Mutations in a minibinder against a bacterial ABM domain-containing protein

Target, an ABM domain-containing protein from bacteria: MAFVVAATWKAKEGEEKRVEETIRIMTPLSRAEEGNLFYQAQVSPEDPRTFFLYEQYVDEAGYEAHKATSYFQENVFDYIIEYLEERSVKTYTTIDV

Starting binder, a minibinder of 82 residues: SEEEEERLIDALREEMYQLLAEIAIIQRKSPAANSPPHQEEFSYLMRAFREAETPEELRVIRAQMRAFLAELQALAEAEARQ

Co-folded model of the target and the binder:
Amino acid sequence: MAFVVAATWKAKEGEEKRVEETIRIMTPLSRAEEGNLFYQAQVSPEDPRTFFLYEQYVDEAGYEAHKATSYFQENVFDYIIEYLEERSVKTYTTIDV
Amino acid sequence: SEEEEERLIDALREEMYQLLAEIAIIQRKSPAANSPPHQEEFSYLMRAFREAETPEELRVIRAQMRAFLAELQALAEAEARQ
């Protein structure tokens, strides 16, 4: 059973490259975390401003540790948030079949 | 050309994403590599990397990342021998 995070980031008009570059910084850092099982971002083929981040952690504490990292604070809350038109985060647990 | 410069920037960035991850891994595993000044240096390098736009700017920051990584590796090795 894994803890799942599904986040949507919609870039403000003209900020698509900024959001992609931020994701490119975050991806290898996130994948290196002890509690991270999977980390992959996608861009919508229908709307190049819409990014979807799919993440899996060993448990909820693993996700909390991810949010507590200095690079999460510095890249997400202190930086990319002001360049997003929308941000949503939904969480799930896997249905292991 | 612009196309050549873009390819150089992409290649530099690809390496530098991995350098940042390597630094973060060492800092997580080794207290000697993660003092407050070390944390400040990581934050600086990350911000400088975000703001760099030219191959010349990126090469300077990459050299700084490489030097910092080497310093942290040496500290982690020294810690492991104790």

The site is mostly helical and draws on two stretches of the target. One runs from E21, R24 and I25 through P28, L29 and A32 to the loop residue E33, and the other includes S70, Y71, E74, N75 and Y79. All structures and changes in binding described here come from computation, not experiment.

In the starting design, binder helix 1 lies along the first stretch, with Y17 against target E21, R24 and I25, A21 against target P28, I25 against target A32, and R28 reaching target A32 and E33. Binder helix 2 meets the second stretch through F42, S43, M46 and R50, while its F49 and R50 touch target I25. Each mutant is made from the parent sequence, meaning the best design so far, and mutations always refer to binder residues.

Versus the parent sequence, the M46L mutant is predicted to be a much weaker binder. Binder M46, on helix 2, rests against target Y71 and E74. Leucine is also hydrophobic, though shorter and branched, but this mutant cannot be placed reliably on the target, so there are no new contacts to explain the loss. The mutation is set aside.

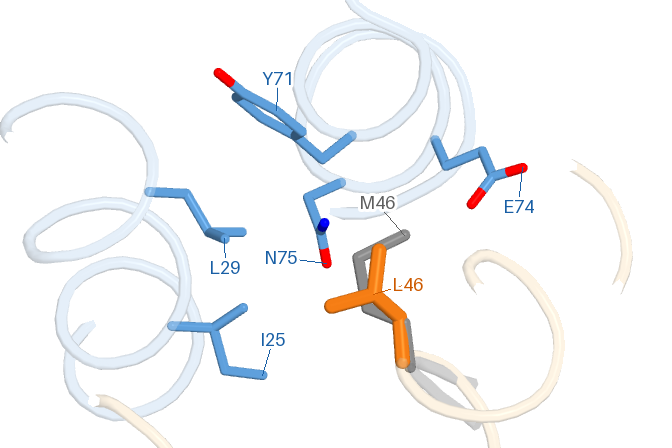
M46L beside target I25, L29, Y71, E74 and N75, with the old side chain in gray, the new one in orange and target residues in blue. The close-ups each come from a single predicted structure, whose polar contacts are dashed; the discussion ignores those that don't recur across predictions.

With A21S, the binder is expected to underperform the parent sequence by a wide margin. Serine touches target P28 from helix 1 just as alanine does, and the binder even gains a contact from R28 to target A32 and a salt bridge from R47 to target E74. The contacts do not account for the result, though a hydroxyl may be costly to bury against a nonpolar proline ring.

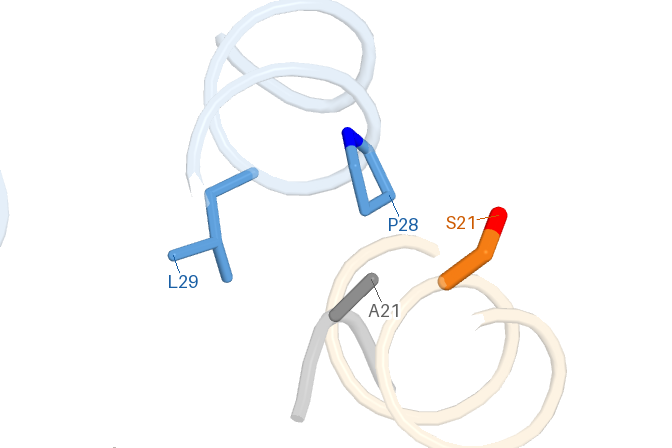
A21S with target P28 and L29.

In comparison to the parent sequence, the binder carrying Y17I/F49N shows a large loss of predicted affinity. In the parent, Y17 hydrogen-bonds to target E21 and lies across target R24 and I25, while F49 meets the same I25 from helix 2. The mutant's binding mode is uncertain. Removing both rings plausibly strips the cover from a hydrophobic patch, but the effects of the two mutations cannot be separated.

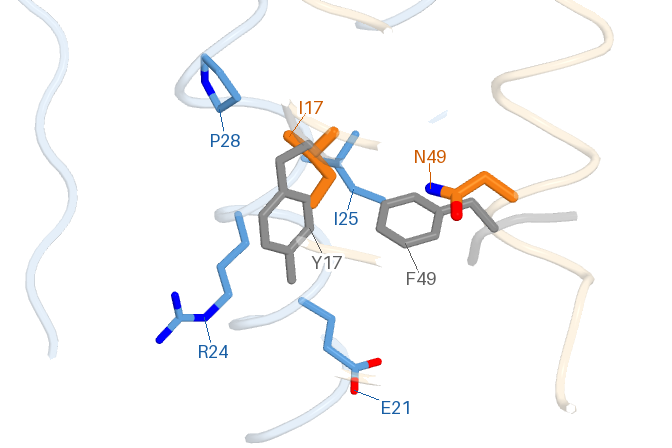
Y17I/F49N with target E21, R24, I25 and P28.

The computed affinity of the S43I/R59K mutant, set against the parent sequence, comes out far ahead. Binder S43 hydrogen-bonds to target E74, whereas isoleucine sits against both S70 and E74 of the target. Further along helix 2, M46 gains contact with target N75, and R47 now lies against target E74 and forms a salt bridge with it. Position 59, on helix 3, has no lasting contact with the target as either residue, so S43I is the likelier cause, although it is not tested alone. Both mutations enter the parent sequence.

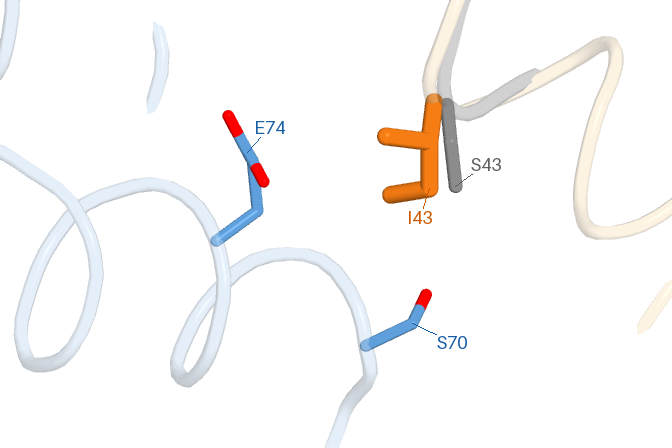
S43I with target S70 and E74.

With K29H, the modelled complex seems about as tightly bound as before. Binder K29, on helix 1, does not engage the target consistently, and histidine adds a hydrogen bond to target E34. A polar contact at the rim may do little more than replace bonds to water. The parent keeps lysine.

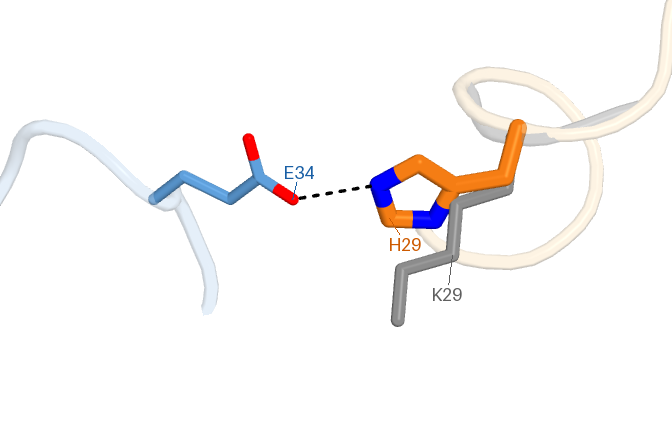
K29H with target E34.

Binding is predicted to be severely impaired in the L20F/R28L mutant. On helix 1, L20 only grazes target I25 and L29, and phenylalanine grazes L29 alone. Leucine at binder position 28 still touches target E33 but cannot make arginine's hydrogen bond to the backbone of target A32. The binder also loses the hydrogen bond from Y17 to target E21 and the contacts of A21 with target L29 and M46 with target E74. Either mutation, or both, may shift how the helices sit.

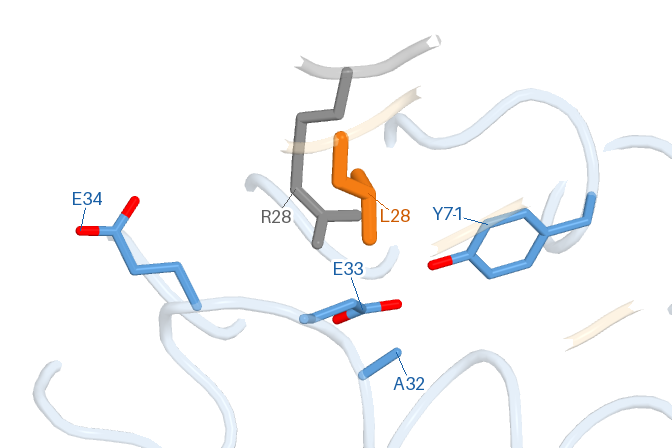
R28L with target A32, E33, E34 and Y71.

The E41R mutant is predicted to be about as good a binder as the parent sequence. Neither side chain at this helix 2 position keeps up any contact with the target, which probably explains why reversing the charge matters so little. It is not carried forward.

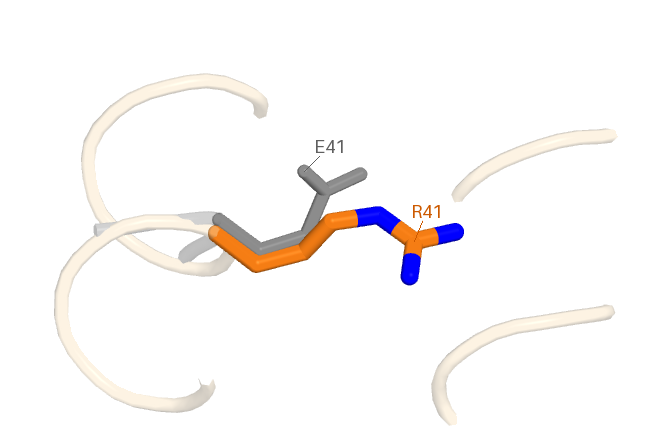
E41R, with no target residue near enough to be drawn.

The binder with M46Q falls far short of the parent sequence in the predictions. In the current parent, M46 touches target I25, Y71, E74 and N75. Glutamine retains the contact with Y71 and hydrogen-bonds to N75, but gives up the others. Binder A21, F42 and R50 also lose touch with target L29, Y71 and I25, respectively. A polar amide appears to be a poor substitute for nonpolar packing here, even when it finds a partner.

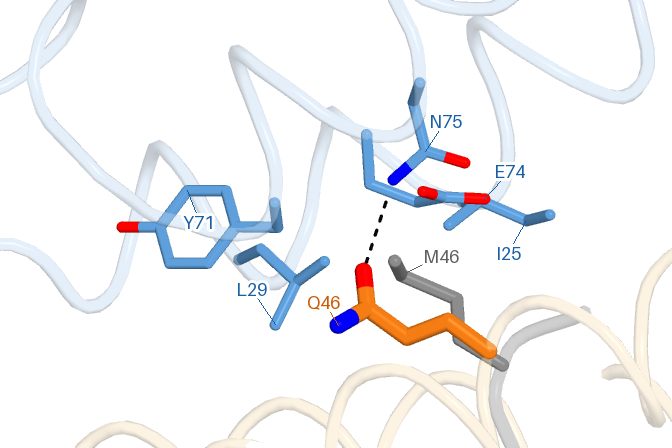
M46Q with target I25, L29, Y71, E74 and N75.

Compared with the parent sequence, the R13P mutant shows a steep drop in computed affinity. The salt bridge from binder R13 to target E21 disappears, along with the hydrogen bond from Y17 to that glutamate and the contact of A21 with target L29. A new contact between binder F42 and target L29 does not compensate. Proline lacks a backbone NH and may also distort helix 1, so the lost charge need not be the whole cause.

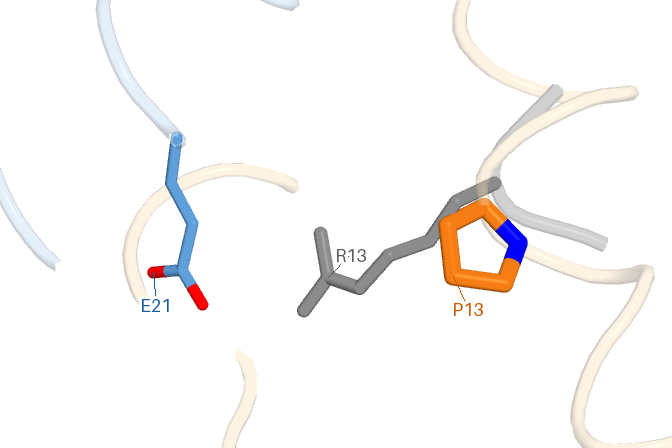
R13P with target E21.

The predicted affinity of M46L, now made in the parent sequence carrying S43I/R59K, comes out ahead. Leucine holds on to target Y71, E74 and N75, although neither it nor binder R50 now reaches target I25. The contacts alone do not explain a gain, but leucine favors helices and has less flexibility to lose on binding. The same mutation fares very poorly in the starting design, which suggests that it depends on its surroundings, perhaps on I43 one turn away. L46 joins the parent sequence.

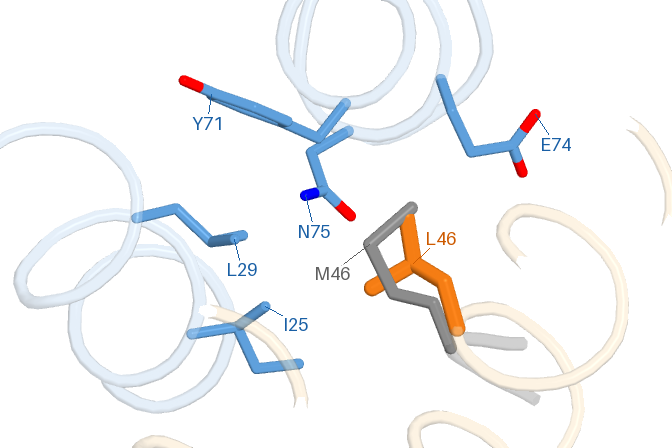
M46L with target I25, L29, Y71, E74 and N75.

With I43M, the modelled complex seems more loosely bound. Methionine meets target S70 and E74 as isoleucine does, while a distant salt bridge between binder E14 and target R24 is lost. The longer, more flexible side chain may seat helix 2 less firmly than a compact, branched one.

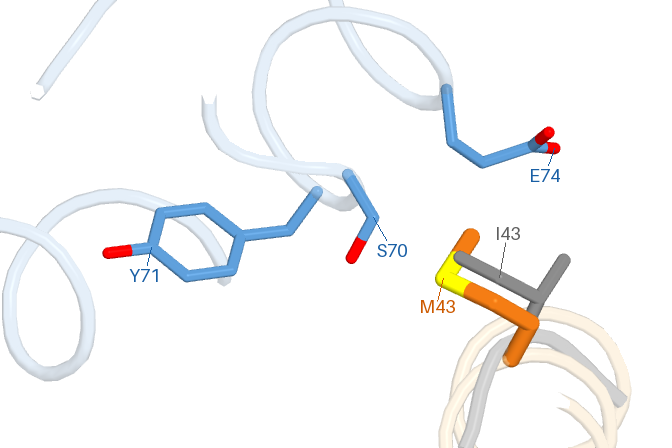
I43M with target S70, Y71 and E74.

In terms of predicted binding, the R47H/R50I mutant is greatly impaired. Both helix 2 arginines form salt bridges with target E74 in the parent, and R50 also hydrogen-bonds to target N75 and leans on target Y79. No dependable arrangement of the mutant complex emerges. Isoleucine and a mostly neutral histidine would be unlikely to replace those charge pairs, but this mutant does not show how much each loss matters.

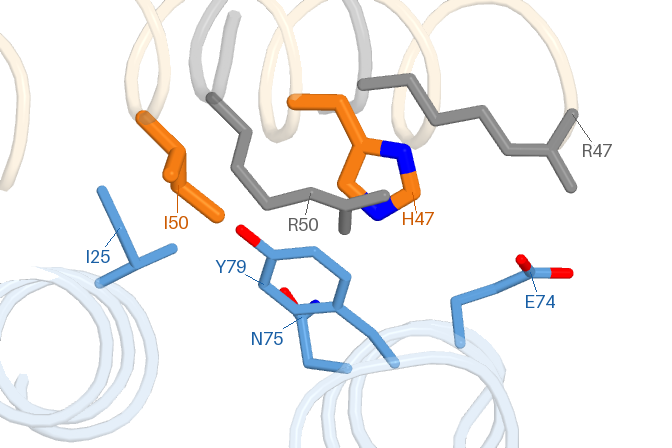
R47H/R50I with target I25, E74, N75 and Y79.

Versus the parent sequence, R47H alone is expected to give a far weaker binder. Arginine runs alongside target E74 and pairs with its charge, whereas histidine hardly reaches it. This mutation is therefore enough for a large loss even with binder R50 intact, probably because the position needs both length and positive charge. The separate cost of R50I remains unknown.

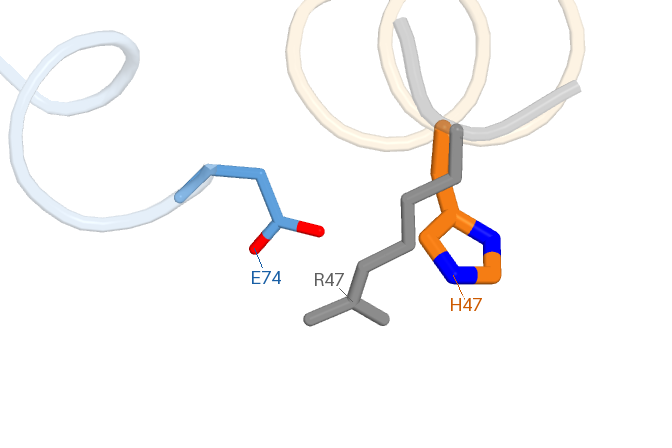
R47H with target E74.

With Q18F, the binder is computed to underperform the parent sequence. Binder Q18, on helix 1, only brushes target P28, and phenylalanine settles fully against it. The added contact does not explain the decline, though much of the ring may be left exposed to water at this edge of the interface.

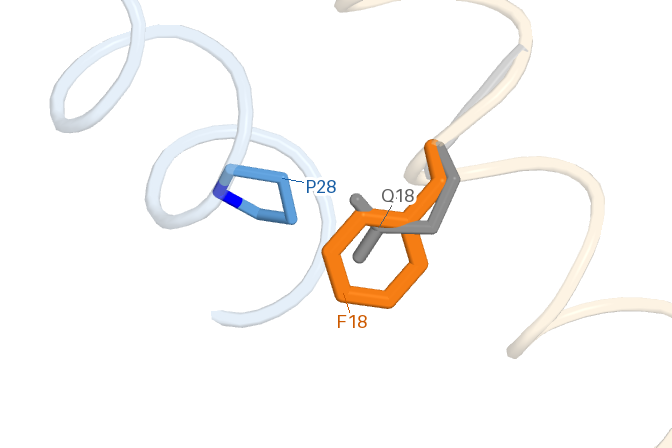
Q18F with target P28.

Relative to the parent sequence, the binder carrying Y17M shows a large loss of modelled affinity. Methionine still touches target R24 and I25, but loses both the packing and the hydrogen bond with target E21. The salt bridge from binder E14 to target R24 also goes, as do the contacts of A21 with target L29 and L46 with target N75, while F42 picks up target L29. Tyrosine seems to suit this spot because its ring covers nonpolar surface while its hydroxyl reaches the carboxylate.

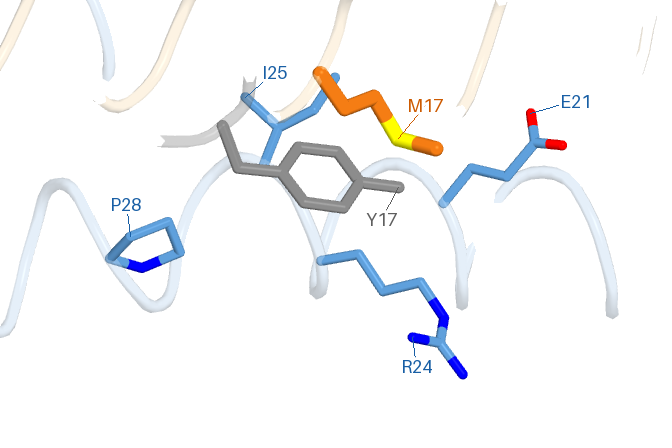
Y17M with target E21, R24, I25 and P28.

The predicted affinity of the I43L mutant comes out roughly even with that of the parent sequence. Leucine makes the same contacts with target S70 and E74. Taken with the methionine result, this suggests that either branched hydrophobic residue fills the space adequately. The parent keeps isoleucine.

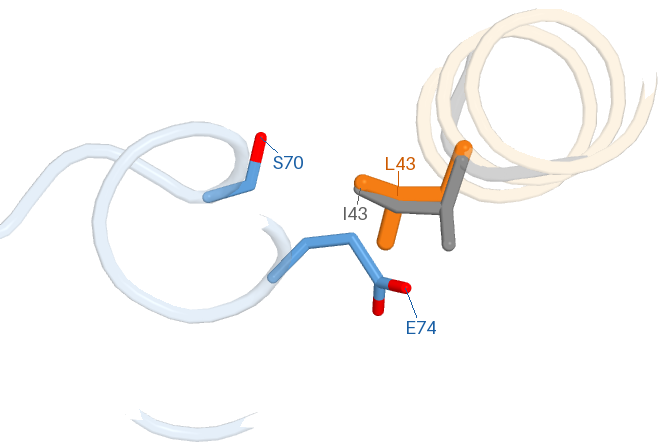
I43L with target S70 and E74.

With I25V, the computed complex seems more tightly bound. Binder I25 presses against target A32, while the shorter valine only skims it, and neighboring binder A24 gains a contact with target Y71. Trimming the side chain may let this part of helix 1 settle closer to the tyrosine. The mutation is kept.

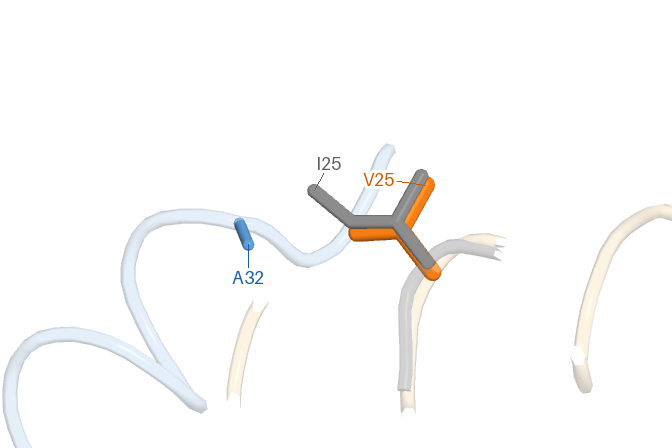
I25V with target A32.

The best design overall is I25V/S43I/M46L/R59K, which has a confidently modelled interface and is predicted to bind far better than the starting binder.

Its sequence: SEEEEERLIDALREEMYQLLAEIAVIQRKSPAANSPPHQEEFIYLLRAFREAETPEELKVIRAQMRAFLAELQALAEAEARQ

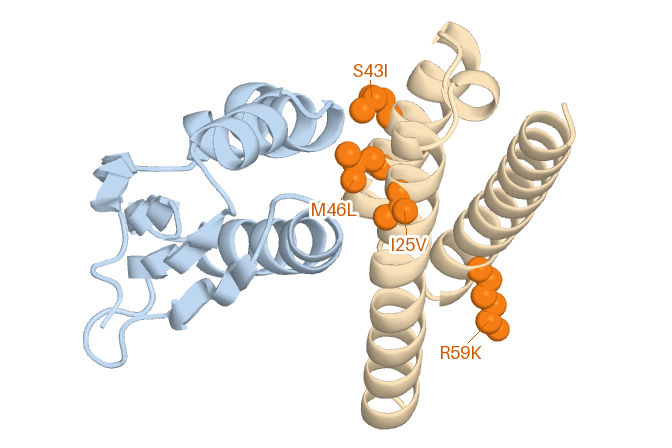
The whole final complex, with the target in pale blue, the binder in pale orange and the side chains of I25V/S43I/M46L/R59K as orange spheres.

Against this target, the predictions favor two helices with a close-fitting nonpolar center and polar partners for target E21 and E74 on either side. On binder helix 1, that means R13 and Y17 facing target E21, a small nonpolar alanine at 21 against target P28 and L29, and valine in preference to isoleucine at 25, with A24 meeting target Y71. The best design also retains R28, which hydrogen-bonds to target Y71 and the backbone of target A32. On binder helix 2, the predictions favor isoleucine or leucine at 43, leucine at 46 once S43I/R59K is present, and arginine at 47 for target E74. Binder F42 and F49 cover target Y71 and I25, and R50 engages target E74, N75 and Y79, although none of these three, nor R28, is tested alone.

The predictions disfavor polar replacements at binder positions 21 and 46, proline at 13, methionine at 17 or 43, phenylalanine at 18 and histidine at 47. An extra hydrogen bond or a larger side chain is no guarantee of better predicted binding, and a conservative mutation that fails in one background can be worth another try after its neighbors change.